# Tuning a minibinder against a Vibrio HigA antitoxin

The target, a HigA family addiction module antitoxin from Vibrio: MIAWGSSERSNQNARTKHEPVGVGTILKTEFLDSLSISESKLASALGIDKSVVDGLISGDITITPLMAAKLAIALGTTPDFWLNIQHAVDIWQSHRAIETIQQSITPLVTQR

The starting minibinder, 89 residues long: MSEQERRIEEEIKKYEELSKRLKKSKGKPAKSAQSFIKYFYDRLKELKKELEEGSDEELELEVDVLLQQAKAGRKHHGKRASEAEAALQ

The site on the target combined nonpolar residues such as I26, F81, A88 and W92 with polar ones such as H18, E30 and N84. The binder faced it with its second and third helices. All structures and outcomes here were computed, and none was tested by experiment.

Each step altered the parent, meaning the best design up to that point, and was judged against it. Substitutions always refer to the binder.

## 1. R43->E

In helix 2, R43 made a hydrogen bond to the backbone of target E19. Changing it to glutamate was expected to reduce affinity, so the parent stayed.

The variant could not be placed reliably on the target. Arginine can donate a hydrogen bond to a backbone carbonyl and glutamate normally cannot, which may account for the loss.

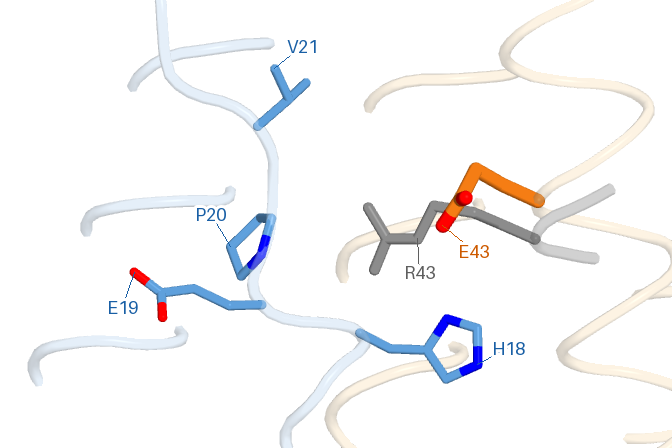
R43->E beside target H18, E19, P20 and V21, with the old side chain in gray, the new one in orange and target residues in blue. Dashes in these pictures mark polar contacts in a single prediction; only those that persist from model to model count as bonds in the text.

## 2. L61->P

L61, in helix 3, rested against target W92 and H95. With proline there, the design came out far behind in the prediction and was dropped.

Its binding position was uncertain. Proline lacks the amide hydrogen that a helix needs, so it probably distorted helix 3 as well as removing leucine's fit against the target's rings.

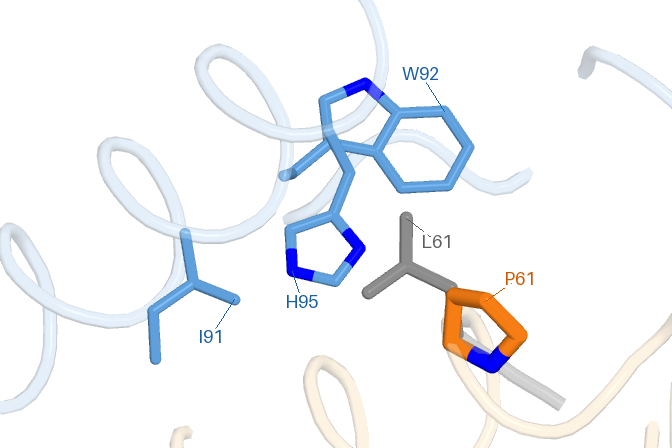
L61->P laid onto the parent's pose, near target I91, W92 and H95.

## 3. Y39->K

Lysine replaced Y39, a helix 2 residue that lay against target V21. The predicted effect was strongly positive, and this variant became the parent.

K39 reached target E30 and formed a salt bridge with it. A long, flexible, positively charged side chain apparently suited this acidic spot better than an aromatic ring did.

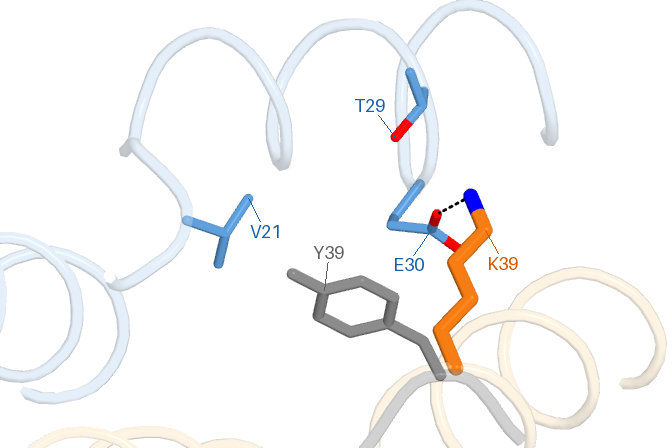
Y39->K with target V21, T29 and E30.

## 4. L59->E

In the new parent, L59 of helix 3 leaned on target R15. Glutamate in its place made the design much less likely to bind, by the model, and leucine was kept.

An acid near an arginine might suggest a salt bridge, but no dependable complex emerged. Possibly the nonpolar contact mattered, or another negative charge was unwelcome beside the binder's own E58 and E62.

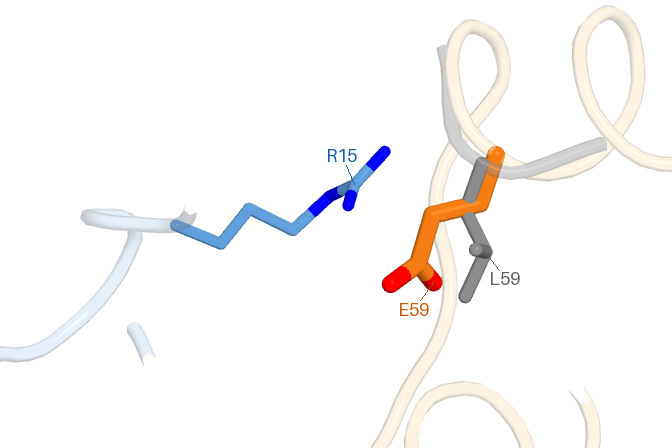
L59->E superimposed on the parent's pose, next to target R15.

## 5. E58->Y

The neighboring E58 formed a salt bridge with target K17. Substituting tyrosine was expected to reduce affinity sharply, and the parent was retained.

The model gave no trustworthy arrangement from which to read new contacts. Losing the charge pairing is a plausible cause, although the ring's bulk could also have contributed.

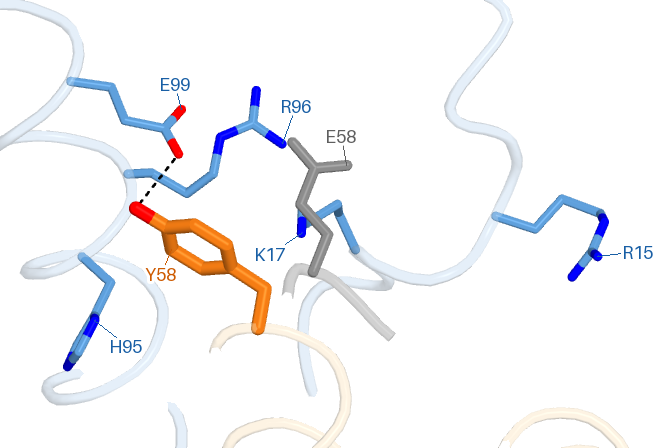
E58->Y among target R15, K17, H95, R96 and E99.

## 6. K28->N and E62->D

This step changed K28 in helix 2, which hydrogen-bonded to target S36, together with E62 in helix 3. E62 had a salt bridge to target R15, touched target K17, H18 and W92, and bonded to the backbone of H18. The pair fell well behind in the prediction, and neither was carried forward.

N28 lay against target L35, while D62 touched target H18 and hydrogen-bonded to W92. The salt bridge with target R15 passed to binder E58. The shorter acid may have been poorly placed, but the effects of the two substitutions could not be separated.

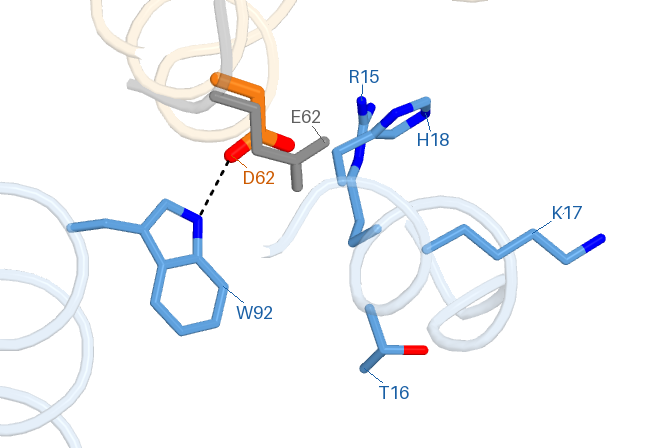
E62->D with target R15, T16, K17, H18 and W92.

## 7. Q68->T

Q68, in helix 3, hydrogen-bonded to target H87 and the backbone of target N84, and sat against H87 and A88. Threonine had a strongly negative predicted effect, so glutamine stayed.

T68 kept only the contact with target A88. Elsewhere, binder S35 and R43 lost their hydrogen bonds to the target, although binder F40 gained contact with target W4. Threonine is polar too, but was probably too short to reach glutamine's partners.

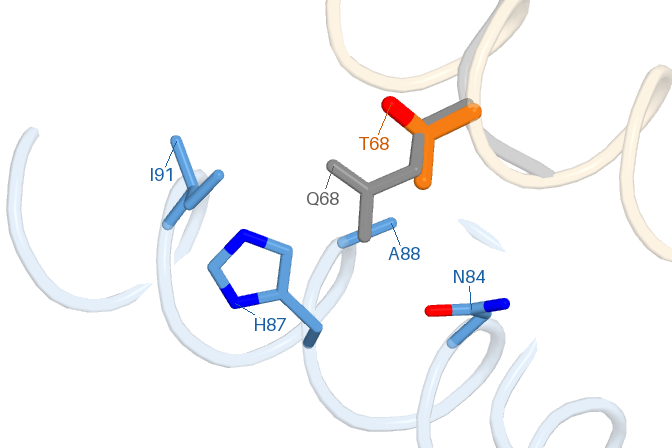
Q68->T facing target N84, H87, A88 and I91.

## 8. R43->F

R43, still bonded to the backbone of target E19, was this time exchanged for phenylalanine. By the model, binding became far less likely, and the variant was set aside.

No well-defined complex was obtained. Like glutamate in step 1, phenylalanine has no side-chain donor, so both results suggest that arginine's hydrogen bonding mattered here.

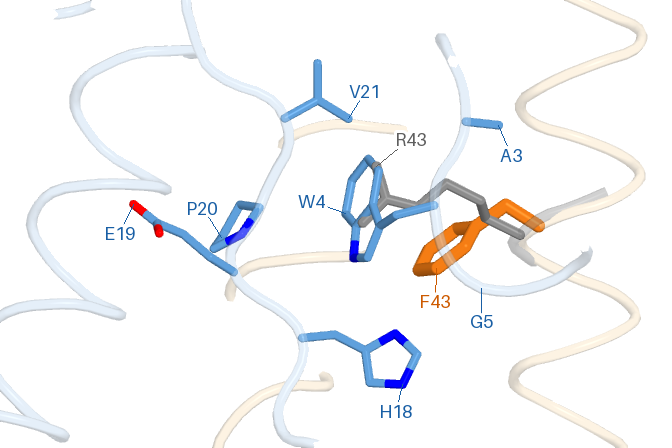
R43->F near target W4, H18, E19, P20 and V21.

## 9. E62->A

E62, with its salt bridge to target R15 and its contacts with target K17, H18 and W92, was trimmed to alanine. The variant came out ahead in the prediction and became the parent.

A62 touched only target H18. Binder K39 and F40, however, gained contact with target W4, and binder E58 gained a hydrogen bond to target H18. Binder L47 and Q69 lost touch with target H18 and P20, respectively. A small side chain may have let the helices settle more favorably, showing that a well-connected residue can still be worth replacing.

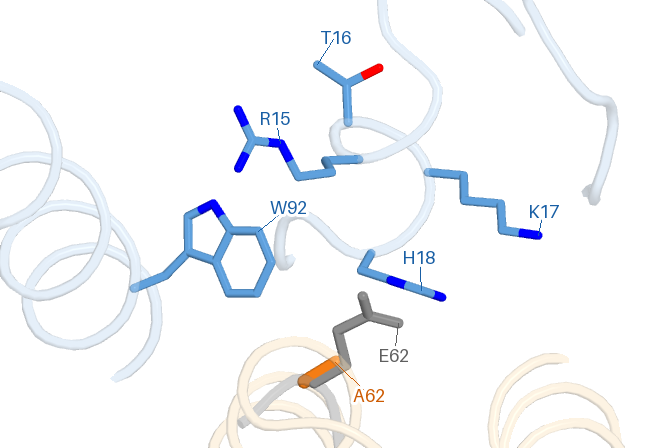
E62->A with target R15, T16, K17, H18 and W92.

## 10. A72->L

A72, in helix 3, only grazed target F81 and N84. Enlarging it to leucine was expected to reduce affinity greatly, and alanine remained.

L72 did press against target F81, N84 and I85. But binder Q68 lost its hydrogen bonds to target N84 and H87, and binder F36 lost contact with target F81. The added bulk seems to have displaced more useful interactions.

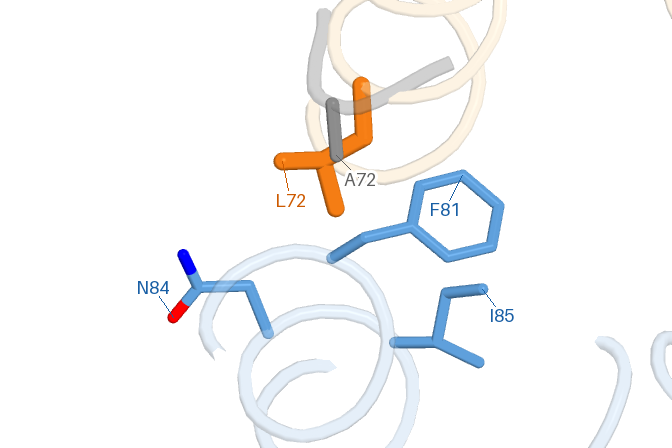
A72->L against target F81, N84 and I85.

## 11. E46->S

Serine replaced E46, a helix 2 residue in marginal contact with target S7. The prediction was essentially unchanged, and the parent was kept.

S46 had no consistent partner on the target. This position probably contributed little to the interface with either side chain.

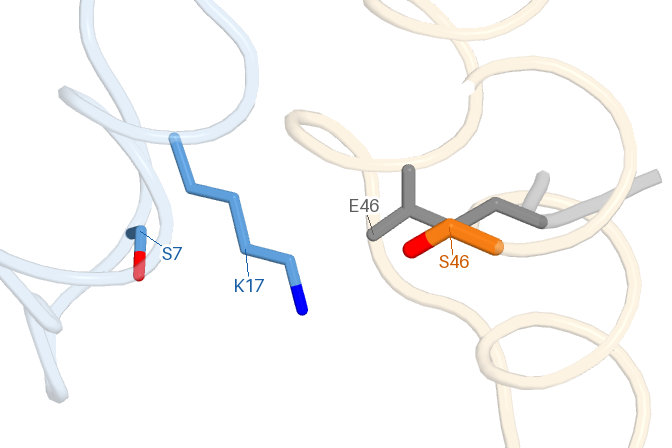
E46->S near target S7 and K17.

## 12. S35->H and R80->K

S35 in helix 2 hydrogen-bonded to target E30, whereas R80 in helix 3 made no lasting contact with the target. Together, the substitutions were expected to enhance affinity, and both passed into the new parent.

H35 preserved the bond to target E30, and K80 added one to the backbone of target G76. Binder S32 also gained a hydrogen bond to target S34, and binder K28 came against target L35. These additions may explain the gain, though neither substitution was tested alone.

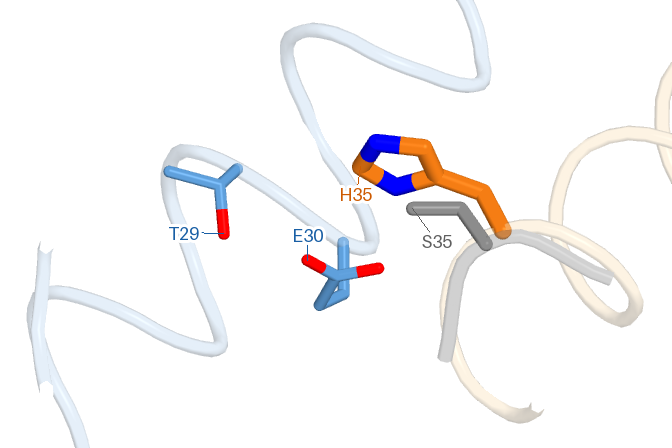
S35->H beside target T29 and E30.

## 13. A62->L

A62, whose only partner was target H18, was changed to leucine. This design finished far behind its parent in the prediction and was not kept.

L62 touched target R15, H18 and W92, but binder S32 parted from target S34 and binder F40 from target W4. Together with step 9, this suggests that a larger residue at position 62 shifted the binder at the expense of contacts along helix 2.

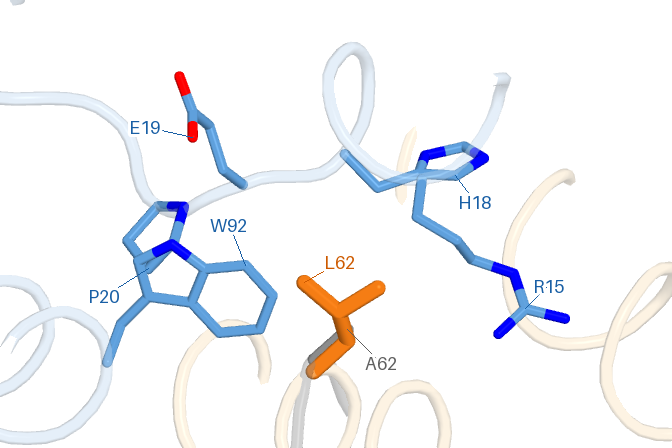
A62->L among target R15, H18, E19, P20 and W92.

## 14. F36->R and E58->A

F36, in helix 2, nestled against target I26, E30 and F81, and its backbone bonded to that same E30. Binder E58 by now hydrogen-bonded to target H18 and touched target W92. Replacing both had a large negative predicted effect, leaving the parent in place.

The model did not settle on a binding mode. Putting a charge into a largely nonpolar patch was probably costly, but removing the contacts of binder E58 may have mattered too.

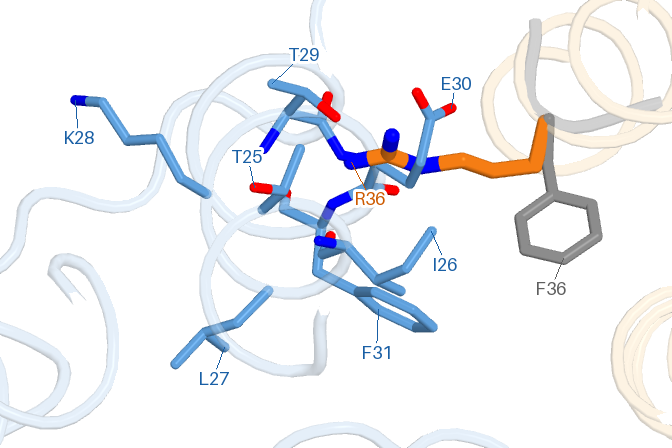
F36->R laid onto the parent's pose, with target I26, T29, E30 and F31.

## 15. A72->D

A72, in light contact with target F81 and N84, was next replaced by aspartate. The model rated the variant much less likely to bind, so it was discarded.

D72 hydrogen-bonded to target N84, but binder Q68 lost its bond to that residue's backbone, and binder V65 lost contact with target A88. Leucine and aspartate differ chemically, yet both disturbed binder Q68, which points to size as the likely shared problem.

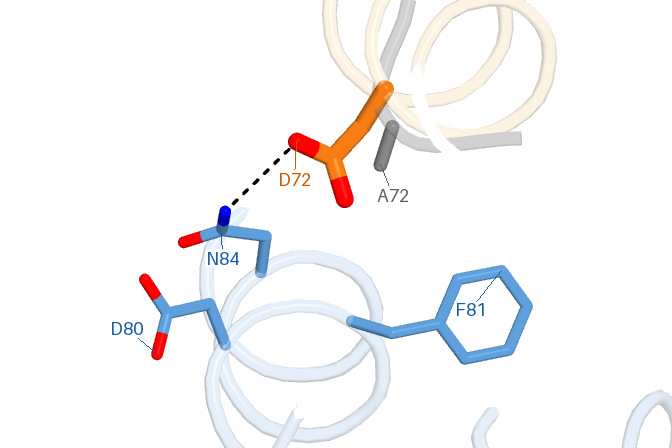
A72->D near target D80, F81 and N84.

## 16. F40->P

F40, in helix 2, lay against target W4 and I26. Proline there was expected to reduce affinity severely, and the parent stood.

No reliable placement was found for the variant. As in step 2, proline probably both disrupted a helix and removed a useful nonpolar surface.

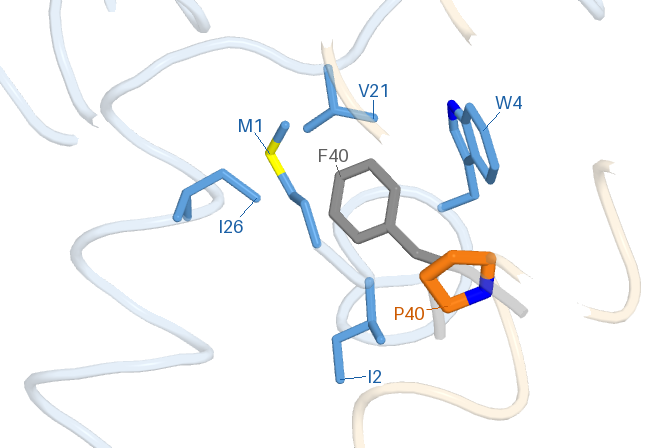
F40->P overlaid on the parent's pose, near target W4, V21 and I26.

## The final design

The best design of the series came from step 12: MSEQERRIEEEIKKYEELSKRLKKSKGKPAKSAQHFIKKFYDRLKELKKELEEGSDEELELAVDVLLQQAKAGRKHHGKKASEAEAALQ

It carried Y39->K, E62->A, S35->H and R80->K, and came out far ahead of the start in the prediction, with a confidently modelled interface.

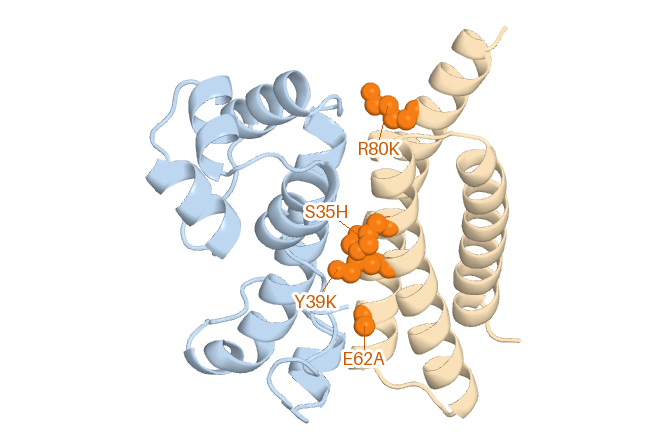
The final complex, with the target in pale blue, the binder in pale orange and the side chains that differ from the start as orange spheres.

## What this target wants from a binder

The predictions favored two intact helices presenting nonpolar side chains. Binder F36 and F40 covered target W4, I26 and F81, while binder L61 and V65 met the surface around target A88, I91 and W92.

Around these, they favored polar side chains with enough reach: arginine at binder position 43 and glutamine at 68 for bonds to the target backbone, and glutamate at 58 near target K17 and H18. Lysine was strongly preferred to tyrosine at 39. It first paired with target E30, although in the final complex it rested on target W4 instead. Binder H35 and K80 were favored as a pair.

At binder positions 62 and 72, the model preferred alanine, even though larger residues touched more of the target locally. The predictions argued against extra bulk at those positions, proline within the binding helices, an acid in place of L59, and side chains at 43 or 68 that cannot make the backbone hydrogen bonds.